# Fitting a helical minibinder to a hemerythrin-like protein

An exposed phenylalanine juts from a helix of our target, a bacterial hemerythrin-like metal-binding domain-containing protein. Leucine and valine lie nearby, while charged and polar residues line the rest of the site, out to the N-terminal loop. The binder is an 88-residue helical miniprotein.

Target sequence: MAIEWRTSYEIGVKQIDMQHKALFDKINDLLEACNSNKGKEEVINTINFLGDYVVTHFADEEKLQRESGYPEYAGHKAAHDKFVKDYESLKTRFEQEGISLNFVFTVNKVIVDWLIKHIGNADKAFGDFLKAKG

Starting binder: NRLARRLKKVKKKFMKGDKLEDAVIFYSLLIQILHFLAEERGKKEIVEKEGEKIKKEFEDIVAKDDKKALKKLKKSVKKADKFIAKVL

Computed backbone of the complex, before any changes:
């Protein structure tokens, strides 16, 4: 297990916090699949599972933002849309190039670093908005 | 700090075993610890100034994919460990 869920990542919205925790598990599955000698098919399956979960998670978060009247919704959705495009590019690169050390470091850069910063900054700001509203 | 203890364990494993997957694990933990230092310990400025350079050093080494990558990664792991110990 490469990365750890920490309670300091919680934003205070139970559904979203559970989904963020599950994202960490799926990211660890991807990193383990890349680091093991399990083959290209397993890595593709893990990339697909994580990607599907991310899209569902973003849709759930965006719906809550719209329903709550979150003023920064448009910028937050734009960040989600950009990540989805970057993720699809990462998937395409894997399909063309396969596993390499550089690819696995790129996974960490594109996914791990982005997700932790997004949760800690953008998602936290949304959680703070909901607390102030209630 | 649990992340710091894990970072040291992975450093020791990488330095002894020379497995590149241990460098990947170290890099993942480094990302988490740098975020922790920046956002939870008030060290944002030094993380942005020095920590991000160390992180980029790992990325540059693996992007070149030359014969000396393992030796260079060992140097970067030592540098990162020393930086974390200083700031933590």
């Amino acid at each position: 297990m490469a990365i750890e869920w920490r309670t300091s990542y919680e934003i205070g919205v139970k559904q979203i916090d559970m989904q963020h925790k599950a994202l960490f598990d799926k990211i660890n599955d991807l990193l383990e699949a890349c680091n093991s000698n399990k083959g290209k098919e397993e890595v593709i399956n893990t990339i697909n599972f994580l990607g599907d979960y991310v899209v569902t998670h973003f849709a759930d978060e965006e719906k809550l933002q719209r329903e709550s009247g979150y003023p920064e919704y448009a910028g937050h959705k734009a960040a989600h849309d950009k990540f989805v495009k970057d993720y699809e590019s990462l998937k395409t690169r894997f399909e063309q190039e396969g596993i390499s050390l550089n690819f696995v470091f790129t996974v960490n850069k594109v996914i791990v670093d982005w997700l932790i910063k997004h949760i800690g900054n953008a998602d936290k700001a949304f959680g703070d908005f909901l607390k102030a509203k209630g | 700090n649990r992340l710091a203890r894990r970072l040291k364990k992975v450093k020791k494993k990488f330095m002894k075993g020379d497995k590149l997957e241990d460098a990947v694990i170290f890099y993942s933990l480094l990302i988490q610890i740098l975020h922790f230092l920046a956002e939870e310990r008030g060290k944002k400025e030094i993380v942005e100034k020095e920590g991000e350079k160390i992180k980029k050093e790992f990325e540059d080494i693996v992007a070149k994919d030359d014969k000396k990558a393992l030796k260079k990664l060992k140097k970067s792991v030592k540098k990162a460990d020393k930086f974390i110990a200083k700031v933590l």

Every structure here is computed, and each reported effect reflects a model's assessment of the interface rather than a measurement. Substitutions always refer to the binder, and each design is built on and compared with the current lead, initially the starting sequence.

1. Q32E, in helix 2, sharply decreases predicted affinity. The glutamine hydrogen-bonds to the target's Y9 and E4 backbone while resting against I3 and I116. The variant cannot be placed reliably, but glutamate plausibly suffers because it has no side-chain hydrogen to donate and brings charge into a partly greasy spot.

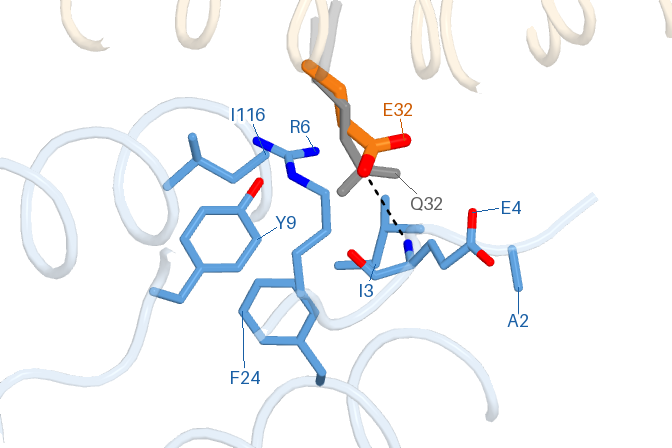
Q32E near target I3, E4, Y9 and I116, with the old side chain gray, the new one orange and target residues blue. Here and below, any dashes link polar atoms that lie close in one sampled model; some don't hold up in repeat predictions, and the text doesn't count them.

2. E40D and F58Y together bring a large predicted loss. Binder E40, in a loop, reaches the target's R6 and S8, and F58 in helix 3 leans on target F105. No dependable complex emerges, so either the shorter acid or the added hydroxyl could be responsible.

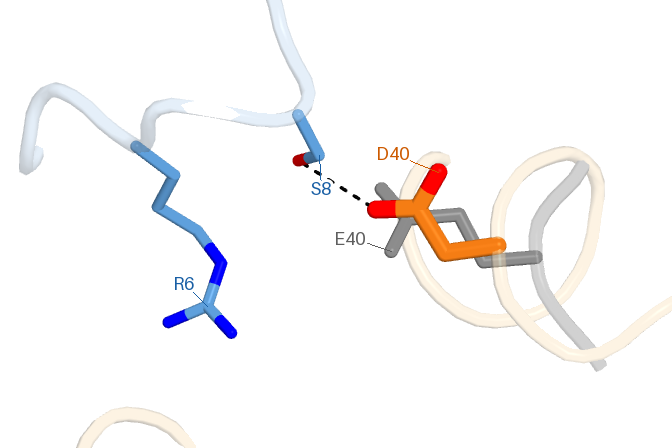
E40D with target R6 and S8.

3. With E21V in helix 2 and L73A in helix 4, the design underperforms in silico. E21 lies against target N35, which valine only grazes, and alanine gives up L73's faint contact with target L101. Both side chains shrink, perhaps leaving this end less well filled.

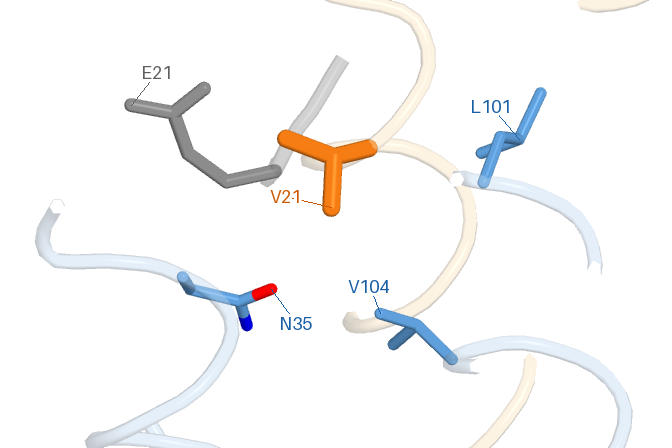
E21V beside target N35, L101 and V104.

4. F36E, in helix 2, increases predicted affinity and becomes the current lead. Where phenylalanine merely brushes target R6, glutamate forms a salt bridge with it and hydrogen-bonds to target Y9. Binder H35 also gains hydrogen bonds to target D113, although E40 lets go of target R6 and S8. Position 36 appears the better place for an acid to meet that arginine.

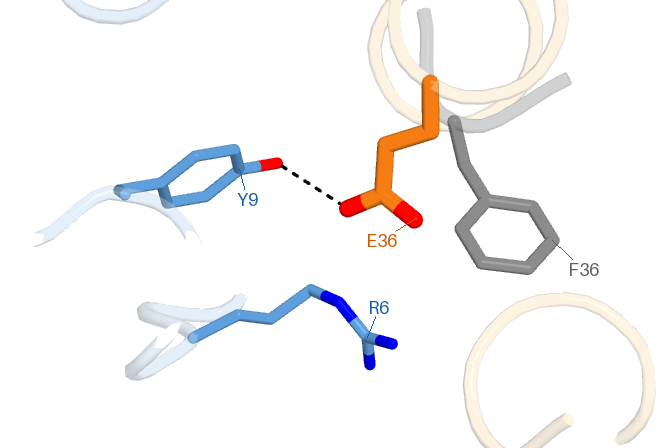
F36E with target R6 and Y9.

5. A23I gives a predicted gain and is carried forward. This helix 2 alanine just reaches target F105; isoleucine lightly touches L101 too, while binder V24 loses its contact with F105. Extra hydrocarbon suits this nonpolar patch, though such faint contacts explain the gain only partly.

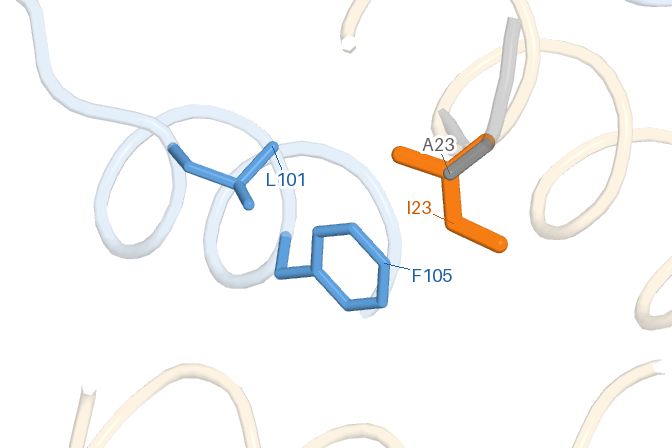
A23I next to target L101 and F105.

6. Combining L3A, I31N, E39Y and E59D makes predicted affinity fall steeply. In helix 1, alanine abandons L3's contacts with target E4 and R6. In helix 2, asparagine loses I31's snug fit against target N108, V112 and D113, while Y39 meets target N121. D59 in helix 3 preserves the salt bridge to target K109. Lost packing is a likely cause, but no substitution is isolated.

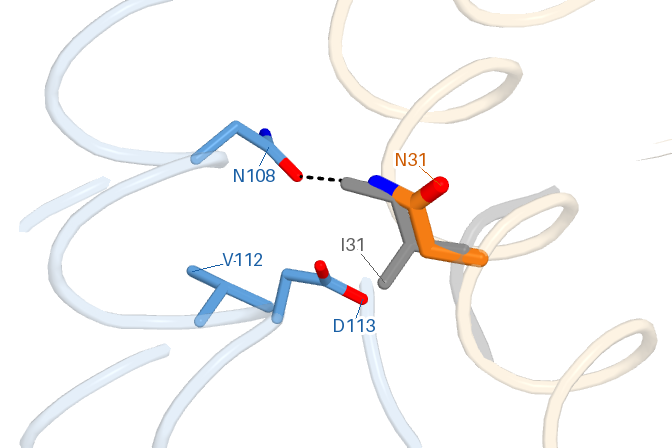
I31N with target N108, V112 and D113.

7. R6E and V24A leave predicted affinity essentially unchanged, and the current lead stays. Binder R6, in helix 1, gives up its salt bridge to target E4 and hydrogen bonds to the M1 and A2 backbone. In helix 2, alanine only skims target N35 and V104, where valine sat closely. These contacts seem dispensable, unless the two effects offset each other.

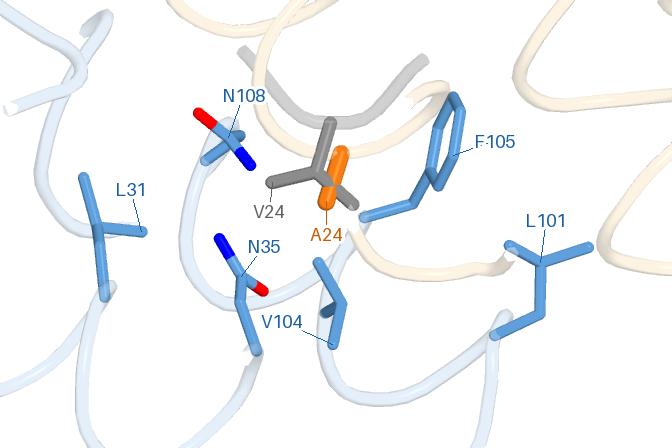
V24A among target N35, V104, F105 and N108.

8. Q32E, now on a lead carrying E36 and I23, again causes a large predicted loss. The glutamine had still been bonded to the target's Y9 and E4 backbone, and the variant has no trustworthy placement. The repeat strengthens the case for a neutral amide here.

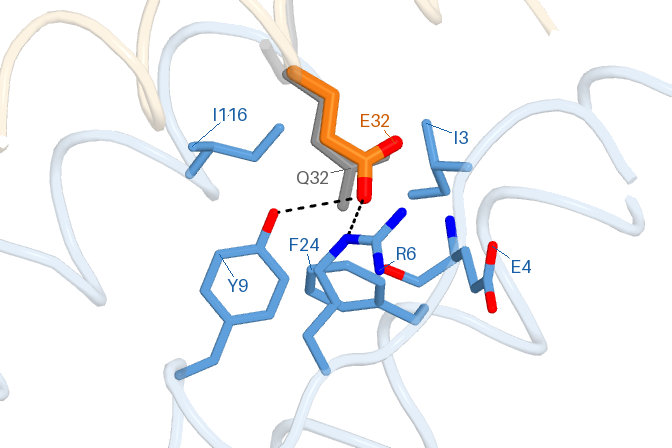
Q32E amid target I3, E4, Y9 and I116.

9. The set R2H, Y27M, Q32F and E36Y badly underperforms in silico. It replaces the helix 1 partner of target E4, the helix 2 ring against target F105 and N108, and both hydrogen-bonding partners of target Y9. The binding mode is too uncertain to read, though bulky aromatics at 32 and 36 are reasonable suspects.

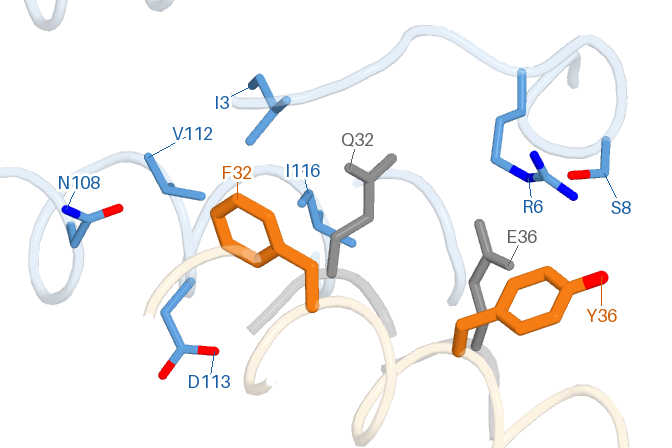
Q32F and E36Y laid onto the earlier design's pose, near target I3, R6 and I116.

10. Predicted affinity decreases greatly with L20W, E21Y, Y27K and I31K, all in helix 2. The new aromatics broaden contact around target N35, and K27 forms a salt bridge with target D113. However, position 31 loses target N108 and V112. The cost of partly burying two lysines may outweigh the added contacts.

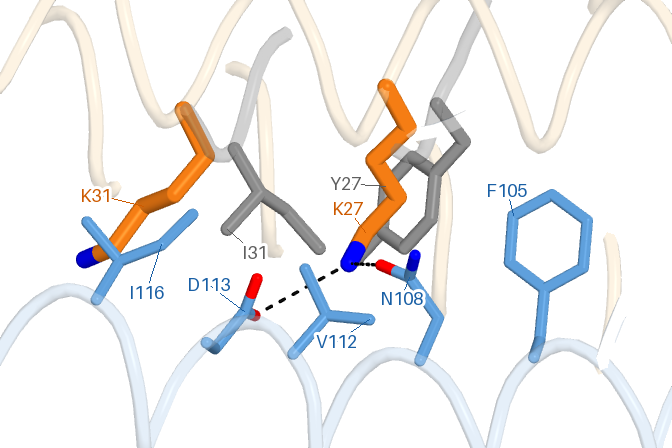
Y27K and I31K with target F105, N108, V112 and D113.

11. I31N, Q32Y, E36M and E39Y, also in helix 2, add up to a heavy predicted loss. N31 trades packing for a hydrogen bond to target D113, and Y39 meets target N121. Y32 still bonds to the target's E4 backbone, but neither it nor M36 bonds to Y9, and the salt bridge to target R6 disappears. Dismantling this polar network probably contributes.

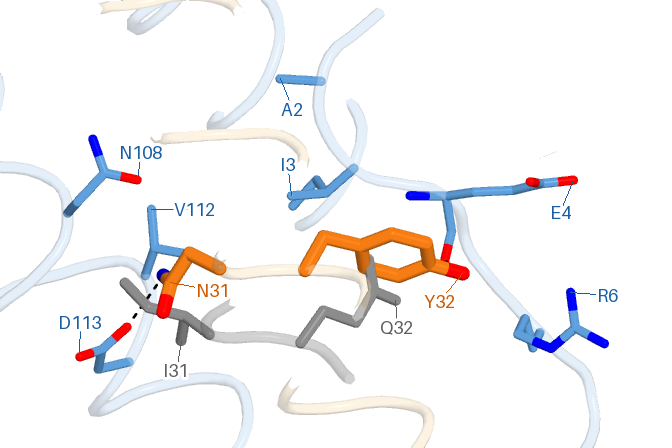
Q32Y and I31N near target I3, E4, N108 and D113.

12. The design with L20F and L70I outperforms the current lead in silico and replaces it. Early in helix 2, leucine rests on target L101; phenylalanine extends to N35, S100 and V104 as well, and binder I23 settles more firmly against L101. Position 70 in helix 4 stays clear of the target, making the ring the likelier contributor, although it is not tested alone.

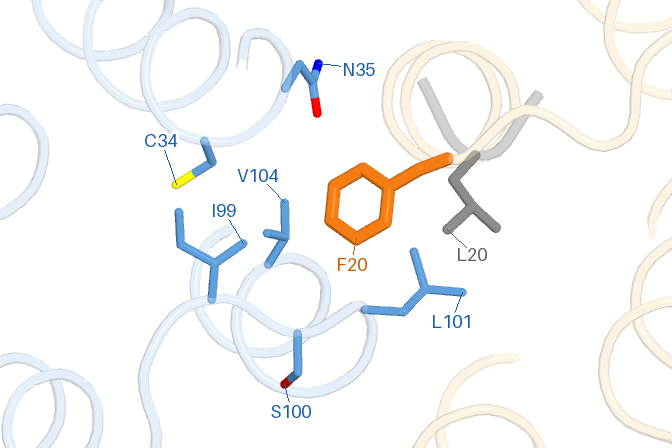
L20F with target N35, S100, L101 and V104.

13. Pairing L29E with K55R lowers predicted affinity. E29 in helix 2 moves closer to target A2, and R55 in helix 3 keeps lysine's salt bridge to target D113. Elsewhere, binder F20 loses target N35 and I23 loses target L101, so a shifted fit may be to blame.

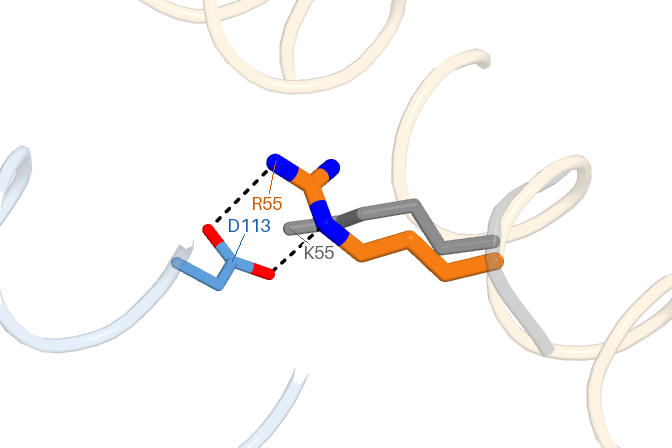
K55R and target D113.

14. E36N results in a predicted loss. Asparagine hydrogen-bonds to target Y9 but cannot reproduce glutamate's salt bridge with target R6. Since phenylalanine also fares worse than glutamate, charge and reach seem to matter beyond polarity alone.

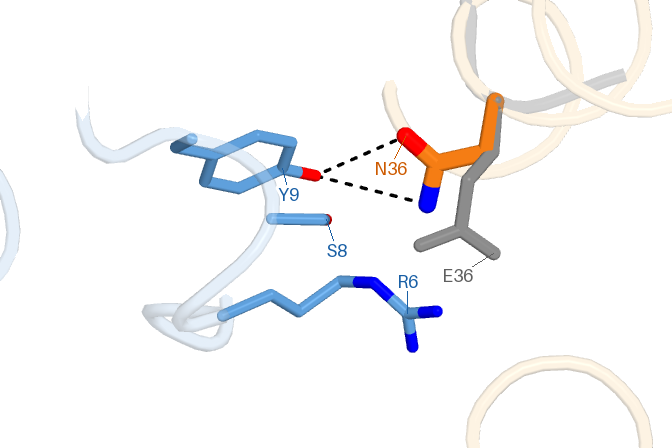
E36N beside target R6, S8 and Y9.

15. R2H makes no appreciable difference in silico and is not adopted. Histidine swaps arginine's salt bridge with target E4 for a hydrogen bond, suggesting that the tip of helix 1 does not need a full positive charge.

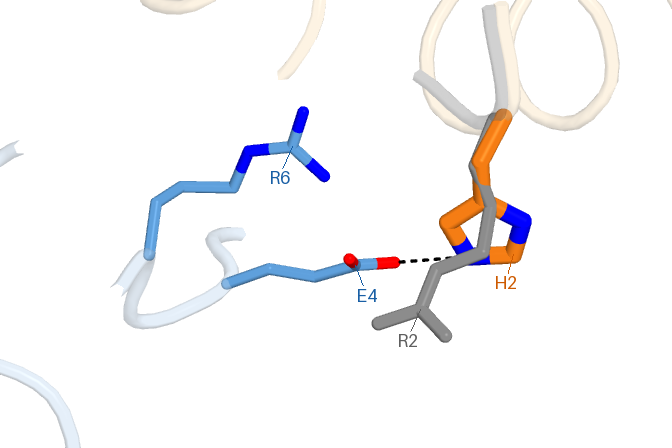
R2H with target E4 and R6.

16. Predicted affinity drops with V62T. This helix 3 valine nestles against target L101, N102 and F105. Threonine loses N102, and binder I23 slips off L101. The two side chains are similar in shape, so the hydroxyl is probably ill suited to these oily surroundings.

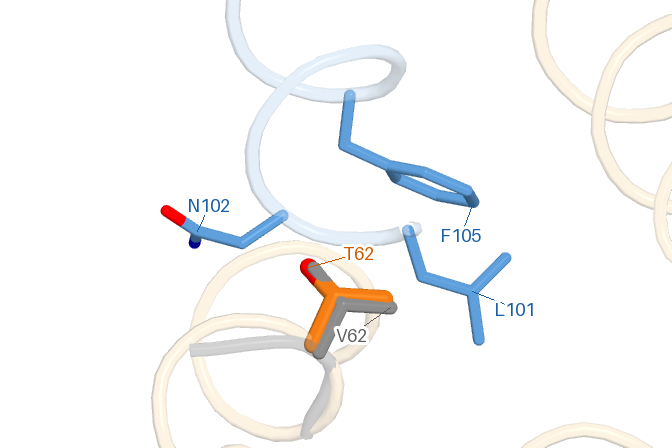
V62T against target L101, N102 and F105.

17. S28N, midway along helix 2, underperforms by a wide margin in silico. Asparagine retains serine's hydrogen bond to target N108 and also presses against target A2 and I3. Meanwhile, hydrogen bonds from binder R6 and H35 to the target backbone are lost, hinting that the larger side chain crowds the interface.

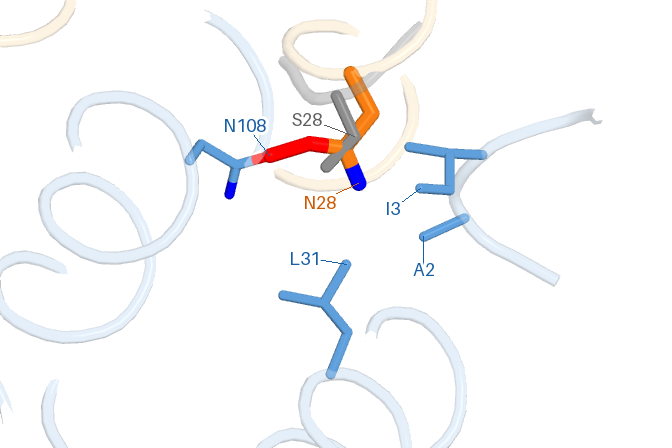
S28N among target A2, I3, L31 and N108.

18. R2H, V24S, F58M and E59F together yield a predicted gain, and all are kept. S24 replaces valine's packing with a hydrogen bond to target N35. In helix 3, M58 only brushes target F105, while F59 exchanges the K109 salt bridge for contact with target F105, T106 and K109. H2 again bonds to target E4. Because R2H alone is neutral, the benefit probably comes from among the other three.

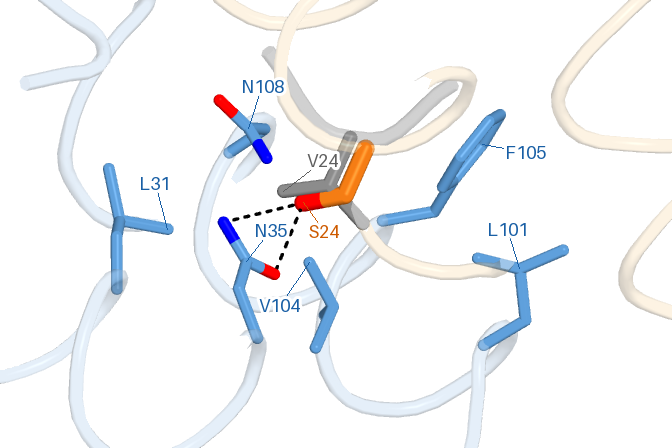
V24S with target L31, N35, V104 and N108.

This last design is the best overall, with a confidently modelled interface and far higher predicted affinity than the start. It carries R2H, L20F, A23I, V24S, F36E, F58M, E59F and L70I.

Final binder: NHLARRLKKVKKKFMKGDKFEDISIFYSLLIQILHELAEERGKKEIVEKEGEKIKKEMFDIVAKDDKKAIKKLKKSVKKADKFIAKVL

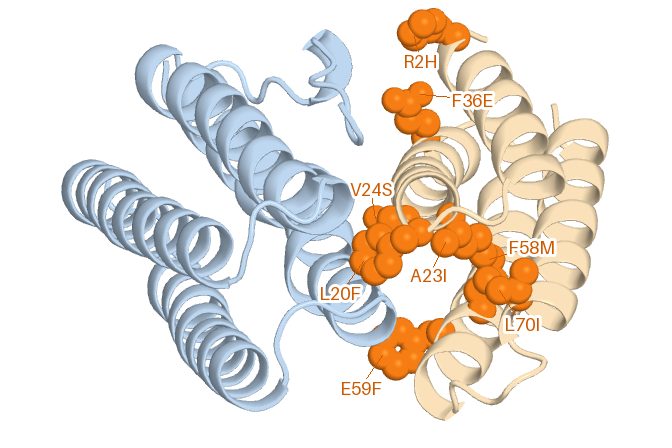
The final complex, with the target pale blue, the binder pale orange and side chains that differ from the start as orange spheres.

## What this target wants from a binder

The predictions favor a hydrophobic cover over target L101, V104 and F105. Isoleucine at binder position 23 and valine at 62 have direct support, while phenylalanines at 20 and 59 arrive with other substitutions. Y27 and I31 appear worth keeping, although their replacements are only tested in combinations.

The polar side is predicted to need precise partners: a small serine at 28 for target N108, glutamine at 32 for the target's Y9 and E4 backbone, and glutamate at 36 for target R6. Binder H35 and K55 engage target D113 in the final model, while positions 2, 6 and 24 look more forgiving.

The computed results argue against an acid at 32, a larger amide at 28, loss of the charge at 36 and a hydroxyl at 62. Extra contacts seem of little use when they disturb the fit already in place.